Scientist: The site on V-type ATP synthase subunit D mixes greasy side chains with lysines, acids and strand backbone. A binder has to cover the nonpolar surface while leaving the polar groups a partner or access to water.

The target is: MALKFQYNKTELQKIEKQLKQRYKALPTLKNKESALRAEVKKYKDGLKKLKEDLRLELEKINPMLPLFTEYKDLISVKGLKVHAQKIAGVKIPTLDEVEFDLKDFSIFNNPSWFLDGAELVKHISKLKIILKIEQKKIEILEYARKKTTQKVNLYEKVQIPAFEEAIIKIKRFLADEENLDRASQKIVKKRKAAVL

The starting minibinder, of 81 residues, is: SLGEKIAAVKEGYQEAVDFVLNLMMSLLQEVEYTKEKVAENEAKGNTFIASLFKVLLEAIQALIEQLREEFGEEGEVLVRN

Predicted structure:
Amino acid sequence: MALKFQYNKTELQKIEKQLKQRYKALPTLKNKESALRAEVKKYKDGLKKLKEDLRLELEKINPMLPLFTEYKDLISVKGLKVHAQKIAGVKIPTLDEVEFDLKDFSIFNNPSWFLDGAELVKHISKLKIILKIEQKKIEILEYARKKTTQKVNLYEKVQIPAFEEAIIKIKRFLADEENLDRASQKIVKKRKAAVL
Amino acid sequence: SLGEKIAAVKEGYQEAVDFVLNLMMSLLQEVEYTKEKVAENEAKGNTFIASLFKVLLEAIQALIEQLREEFGEEGEVLVRN
Repeated sequence: MALKFQYNKTELQKIEKQLKQRYKALPTLKNKESALRAEVKKYKDGLKKLKEDLRLELEKINPMLPLFTEYKDLISVKGLKVHAQKIAGVKIPTLDEVEFDLKDFSIFNNPSWFLDGAELVKHISKLKIILKIEQKKIEILEYARKKTTQKVNLYEKVQIPAFEEAIIKIKRFLADEENLDRASQKIVKKRKAAVL
Repeated sequence: SLGEKIAAVKEGYQEAVDFVLNLMMSLLQEVEYTKEKVAENEAKGNTFIASLFKVLLEAIQALIEQLREEFGEEGEVLVRN
């Protein structure tokens, strides 16, 4: 990346300040990247276990499905509560509560085992909701990790080298200018002394 | 200095928008997928499985509403379009 810059002391100081800021910020960015990688791994491992738990629960109900052919929609969601939690500086959704309602039904008009079916629906549905939220946590954390990795690479591989090159060029120019000024002043002093 | 603080605020705002956009878009796609699964299982007579997807659909819709409320204007703009 080629920077455009002026060859003067003010520009040198500006670029040196920007370089120093990048060097100071870089360890914090690398620590955030590492923390996000660890959190993503942790949540992915947890999701894997949760998927297995759901798979096992679904296998338990599969042979029972013929018993539920007349099952009606007895369960609805009354409410769902979520709050934002910060993990490594990133907001993720955290499930607090799922409230269910049992719809009106008559025990005289429906088999009593429909209540057993309703409990299975609540249990499996809660697992699916938890799994979905855990999937979203991972997506958010991985996106944040990717953006942090991009910023680390931008600092290390693009901006810092460009600032360092610019500083070398400006310092060389200012040093050359100063040497010419000193040589010129030395010639003027010699001429004044010779005149005396 | 002030320029660095302004850039940090813009970056923070962009991260919040990206969070809401990614989550809301994913949930809206899940609503459509879940509706398809309800219709598919109802057509096959799989009433118990259809009920599972109906409850999940209600939960996803409640989550969308909760996120709209929690994250204000960013969520409302995304949902409106």

How do they meet?

Colleague: Every structure and binding change here is computed, not measured. The binder's third helix lies against target helices and strands, while its first two helices add mostly polar contacts. Each round mutates the best design so far, the template.

Scientist: Estimate whether S26A/E58M/L63E improves, impairs or maintains binding.

Colleague: It likely impairs it. In the template, binder Ser26 hydrogen-bonds to target Lys136, Glu58 to the backbone of target Val77, and Leu63 rests against target Leu80 and Val82. The variant cannot be placed reliably. Lost hydrogen bonds or a charge on a greasy patch could explain the drop, but the mutations are not separated.

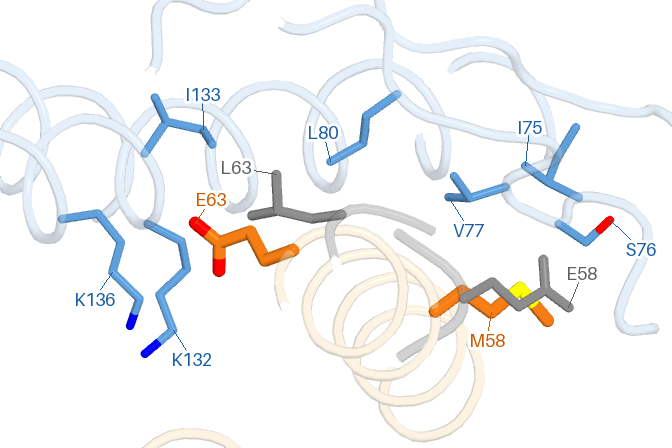
E58M and L63E near target Val77, Leu80 and Ile133, with old side chains gray, new ones orange and target residues blue. Only one of the repeated predictions is pictured each time, with dashes for its possible hydrogen bonds; some don't hold up in repeat predictions, and the text doesn't count them.

Scientist: Is the D18E variant worse at binding than the template?

Colleague: No, it is predicted to be equivalent. Asp18, in the binder's first helix, touches target Tyr143, and the longer glutamate hydrogen-bonds to it. That bond may merely replace one to water, and the template stays.

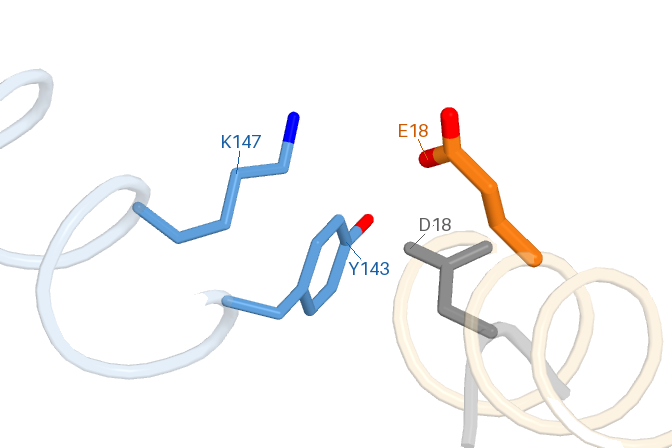
D18E beside target Tyr143 and Lys147.

Scientist: Does F48N/S51H weaken binding?

Colleague: Yes, predicted binding falls sharply. In the third helix, binder Phe48 sits in a nonpolar pocket that includes target Phe68, Tyr71, Leu120 and Val121, while binder Ser51 hydrogen-bonds to target Asp73. No dependable arrangement emerges for the variant. Asparagine probably fills that pocket poorly, and histidine may crowd the serine's spot, so either could be responsible.

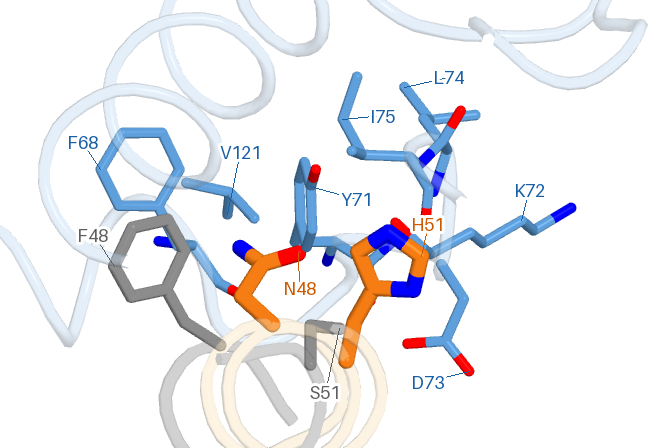
F48N/S51H laid onto the template's pose, near target Phe68, Tyr71, Asp73 and Val121.

Scientist: Can the S26I/S51Y variant out-bind the template?

Colleague: No, it is predicted to fall far short, and its position on the target is uncertain. Both binder serines become bulky, putting their hydrogen bonds to target Lys136 and Asp73 at risk. Another large loss with a ring at 51 suggests limited room beside target Tyr71, although the loop mutation at 26 may contribute.

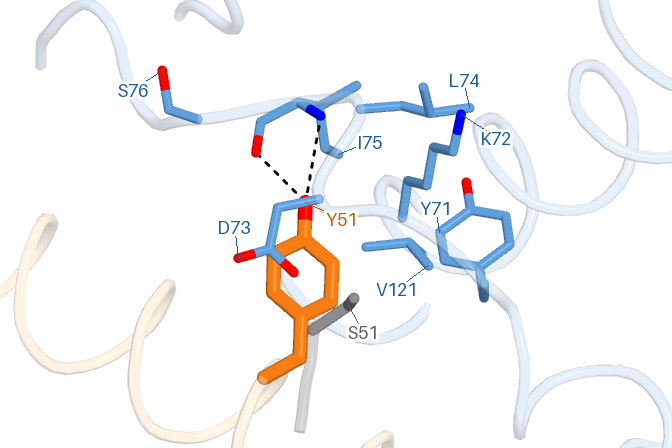
S51Y near target Tyr71, Asp73 and Ile75.

Scientist: What is your estimate for E58D: improved, impaired or maintained binding?

Colleague: Likely maintained, so the template stays. Binder Glu58 lies against target Ser76 and Val77 and bonds to the latter's backbone. The shorter aspartate keeps only the packing with Val77, which suggests that the hydrogen bond is dispensable.

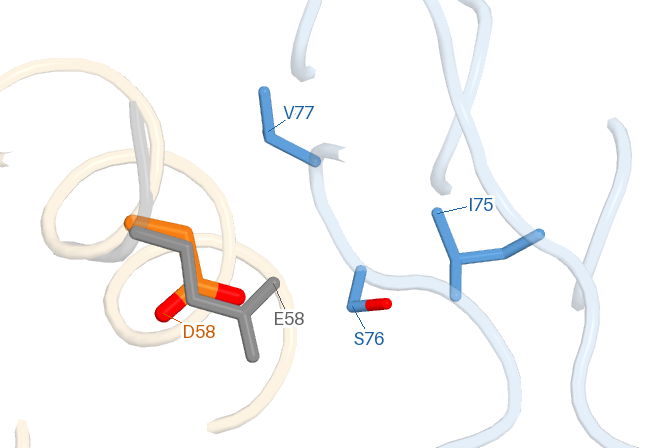
E58D beside target Ile75, Ser76 and Val77.

Scientist: Is S26L/E30V/L56V a worse binder than the template?

Colleague: Yes, far worse in the prediction, with no trustworthy pose. The mutations remove the binder's Ser26 hydroxyl near target Lys136, erase the second-helix charge that pairs with target Lys132, and shorten the leucine touching target Lys128. These lysines plausibly prefer polar partners, and valine also favors helices less, but no single cause is isolated.

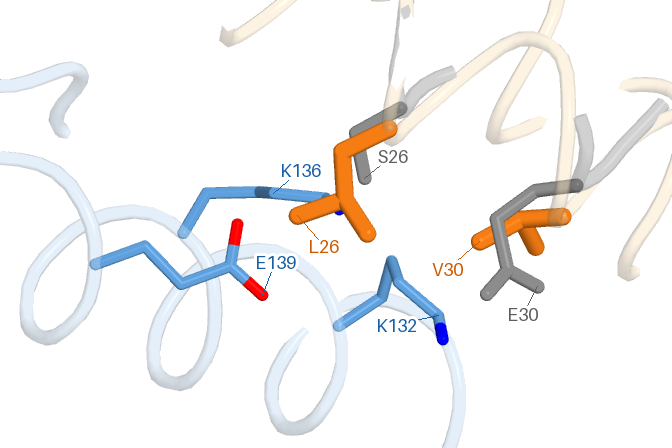
S26L and E30V laid onto the template's pose, near target Lys132, Lys136 and Glu139.

Scientist: Does A59F weaken binding?

Colleague: No, it greatly strengthens predicted binding, and this variant becomes the template. Ala59, in the binder's third helix, reaches only target Ile129. Phenylalanine keeps that contact and extends to target Leu80, Leu95 and Ile133. The ring apparently fills a hydrophobic hollow between helix and strands, shielding surface that a methyl group cannot cover.

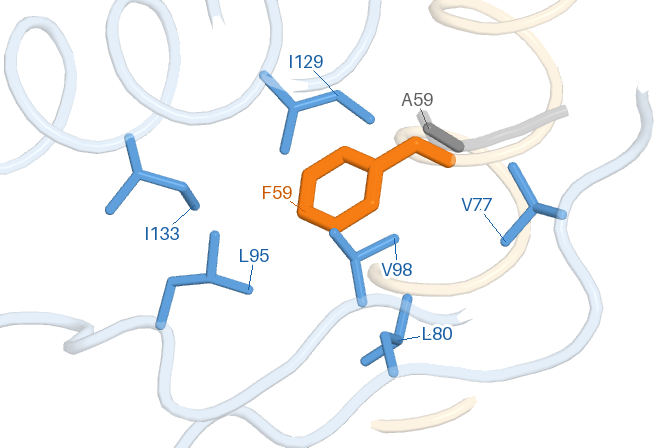
A59F among target Leu80, Leu95, Ile129 and Ile133.

Scientist: Can E58D, made on this template, out-bind it?

Colleague: No, the two are predicted to tie, and Glu58 stays. Aspartate again touches target Val77 without the backbone hydrogen bond, so the shorter acid seems tolerated with either neighbor at 59.

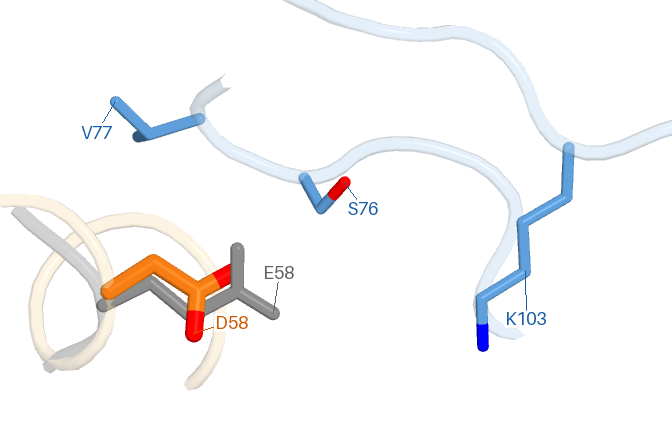
E58D near target Ser76, Val77 and Lys103.

Scientist: Estimate whether E15S improves, impairs or maintains binding.

Colleague: It likely impairs it. Neither glutamate nor serine at this first-helix position holds a lasting contact with the target, so the contacts do not explain the loss. Serine's weaker preference for helices is one possibility.

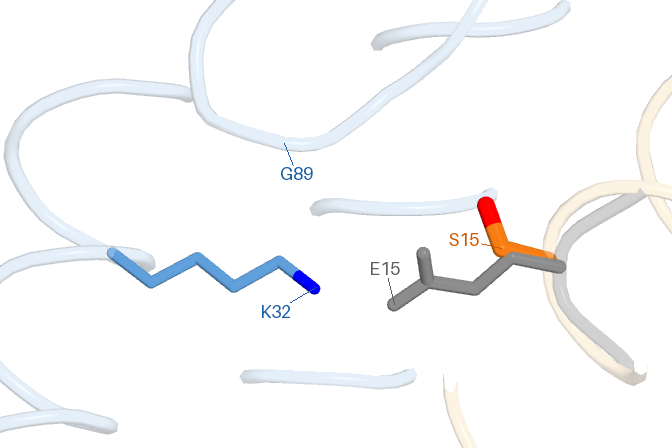
E15S with target Lys32 and Gly89.

Scientist: Is the L52F variant worse at binding than the template?

Colleague: Yes, it is modelled as worse. Leu52, in the binder's third helix, nestles against target Val121, Ile124 and Lys128, and the ring trades Lys128 for Ser125. Elsewhere, binder Phe19 moves from target Lys91 to Lys136, and binder Ser26 swaps its bonds to target Lys136 and Glu139 for one to Lys132. The larger side chain may nudge the binder out of a better fit, despite a new salt bridge from its Glu11 to target Lys147.

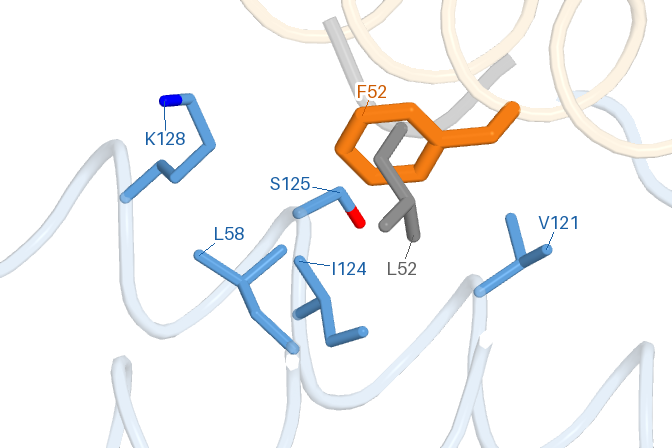
L52F against target Val121, Ile124, Ser125 and Lys128.

Scientist: Does V9L/E30D/K54R weaken binding?

Colleague: No, it is expected to strengthen it, and all three mutations enter the template. Binder Asp30 keeps the salt bridges to target Lys132 and Lys136 but, unlike Glu30, avoids a close approach to target Glu139, which may ease repulsion. Binder Arg54 pairs with target Asp73 as lysine does, and binder Leu56 gains contact with target Lys128. Position 9 has no stable target contact either way, though leucine may steady the first helix. The credit belongs to the set.

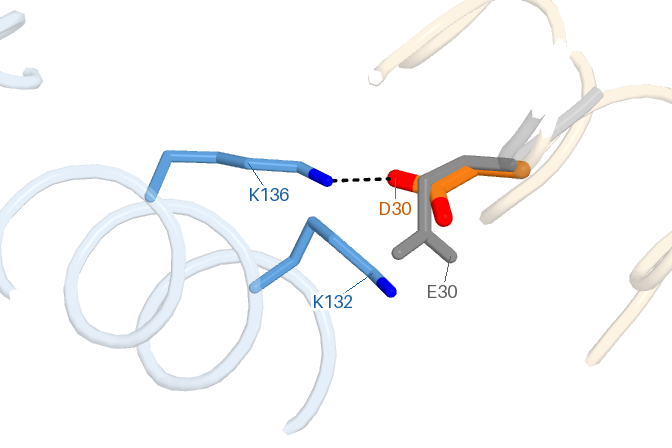
E30D beside target Lys132 and Lys136.

Scientist: Can the F59A variant out-bind the template?

Colleague: No, its predicted binding falls short. Alanine retains target Ile129 but gives up Leu80, Leu95 and Ile133. Binder Phe19 also loses target Ala84 and Pro93, and binder Leu23 moves from Pro93 to target Ile140. This supports the idea that filling the hollow helps in this pose.

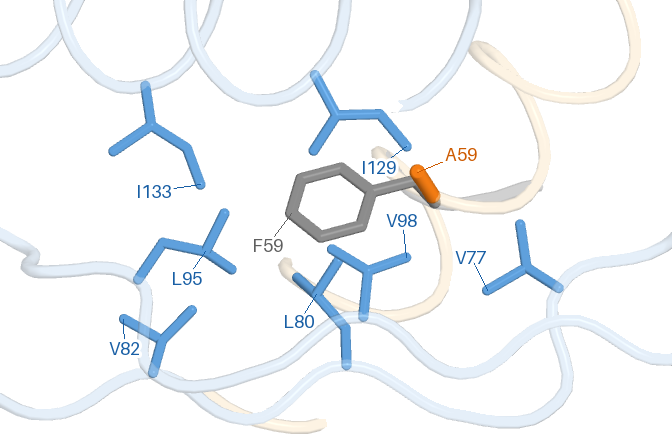
F59A among target Leu80, Leu95, Ile129 and Ile133.

Scientist: Would you expect F59A/E74D to improve, impair or maintain binding?

Colleague: It likely impairs it severely. The ring's contacts vanish again, and binder Phe19 leaves target Ala84, Ile92 and Pro93. In the binder's fourth helix, Asp74 gains a salt bridge to target Lys91 where glutamate has no steady partner, and binder Asp18 and Asn22 pick up target Tyr143. Yet the loss exceeds that of F59A alone, so E74D seems harmful here, for reasons the contacts leave unclear.

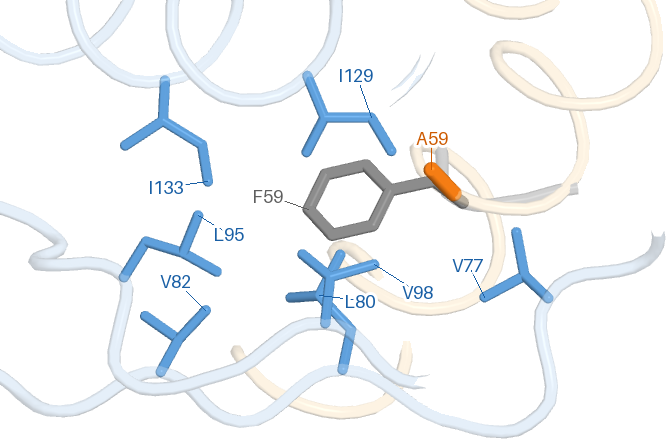
F59A with target Val77, Leu80, Leu95 and Ile129.

Scientist: Is M24D/F59A worse at binding than the template?

Colleague: No, it is predicted to be better, and it becomes the template. Ala59 again touches only target Ile129, and neither methionine nor aspartate at binder loop position 24 consistently touches the target. But the pose shifts. Binder Phe19 leaves target Ala84, Lys91 and Ile92, while the first helix finds new partners: Lys5 forms a salt bridge with target Glu70, Ile6 meets target Pro66, and Leu9 meets target Thr69.

Since F59A alone loses on the same template, M24D makes the difference. A charged, water-seeking residue in place of methionine may reshape the loop and let the first helix settle elsewhere.

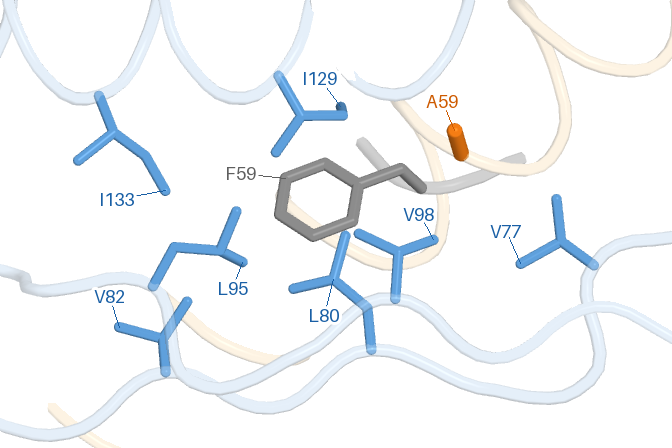
F59A near target Leu80, Val82, Ile129 and Ile133.

Scientist: Does Q66W weaken binding?

Colleague: No, predicted binding looks unaffected, so Gln66 stays. Both residues at this third-helix position hydrogen-bond to the backbone of target Val82, and tryptophan exchanges contact with target Leu80 and Lys81 for His83 and Pro93. Binder Glu70 gains bonds to target Lys91, while binder Leu67 loses Pro93. The gains and losses may cancel.

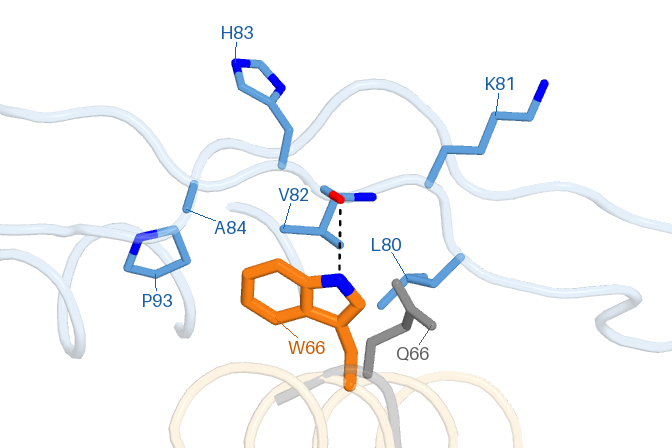
Q66W along target Leu80, Lys81, Val82, His83 and Pro93.

Scientist: Can L23Q/A62G out-bind the template?

Colleague: No, it ties in the prediction and is not kept. In the binder's loop, Gln23 retains leucine's contacts with target Leu131 and Gln135, loses Leu47 and Lys51, and hydrogen-bonds to the backbone of Lys132. Binder Gly62 only grazes target Leu80, where alanine sits against it. New contacts, including a salt bridge from binder Asp30 to target Lys128, may offset the lost packing.

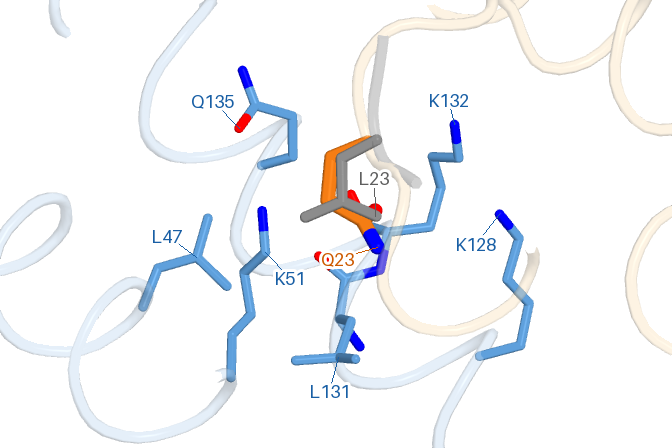
L23Q among target Leu47, Lys51, Leu131, Lys132 and Gln135.

Scientist: Estimate whether Y13F/A62L/E74Q improves, impairs or maintains binding.

Colleague: It likely maintains it, leaving the template unchanged. In the binder's first helix, Phe13 lacks tyrosine's hydrogen bond to the backbone of target Leu58 but still covers target Ile61, Leu65 and Ile124. Binder Leu62 reaches beyond target Leu80 to Val77 and Gly79, and position 74 merely brushes target Ile140 instead of Lys91. These changes may be minor, or they may balance out.

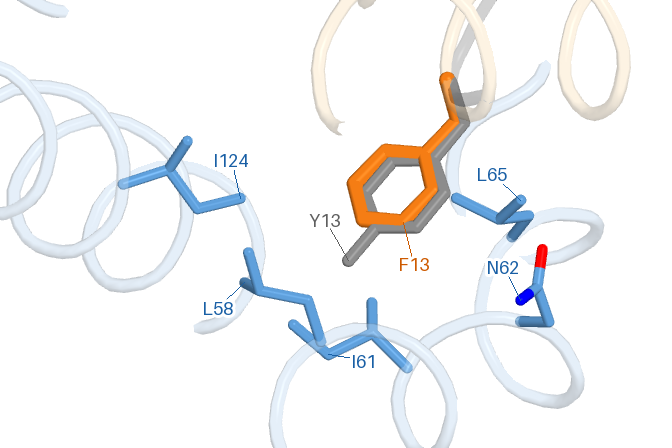
Y13F against target Leu58, Ile61, Asn62, Leu65 and Ile124.

Scientist: Which design is best overall?

Colleague: The one carrying V9L/M24D/E30D/K54R, with position 59 back at alanine. It is predicted to bind far better than the start, and its interface is modelled with confidence.

Its sequence is: SLGEKIAALKEGYQEAVDFVLNLDMSLLQDVEYTKEKVAENEAKGNTFIASLFRVLLEAIQALIEQLREEFGEEGEVLVRN

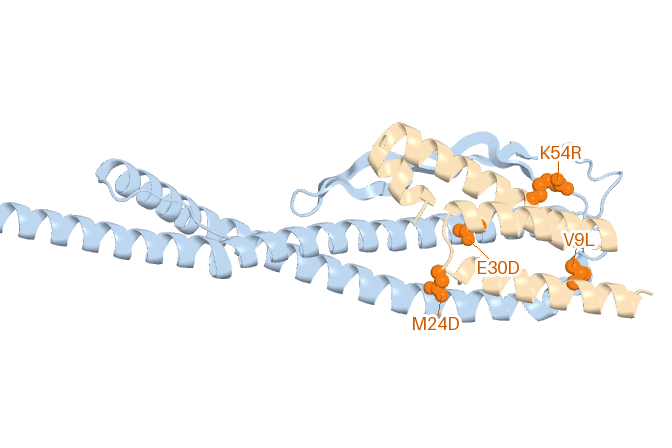
The whole final complex, with the target pale blue, the binder pale orange and side chains that differ from the start as orange spheres.

Scientist: So what does this target want from a binder?

Colleague: The predictions favor a nonpolar face on the binder's third helix: Phe48 in the pocket by target Phe68 and Tyr71, followed by Leu52, Val55 and Leu63. Size has to suit the spot. Phenylalanine hurts at 52 but helps greatly at 59 in the earlier pose, and it is untested alongside Asp24. With Ala59, they favor Asp24 in the loop and a pose that brings binder Ile6, Leu9 and Tyr13 onto the target.

Around that core, they favor an acid at binder position 30 facing target Lys132, and a small hydrogen-bonding residue at 51 and a base at 54 facing target Asp73, although that evidence comes from combined mutations. Binder positions 18, 58 and 66 tolerate the replacements tried, without gain. The predictions argue against serine at 15 and, less directly, against aspartate at 74, polar residues at 48 or 63, rings at 51, and nonpolar residues at 26 or 30.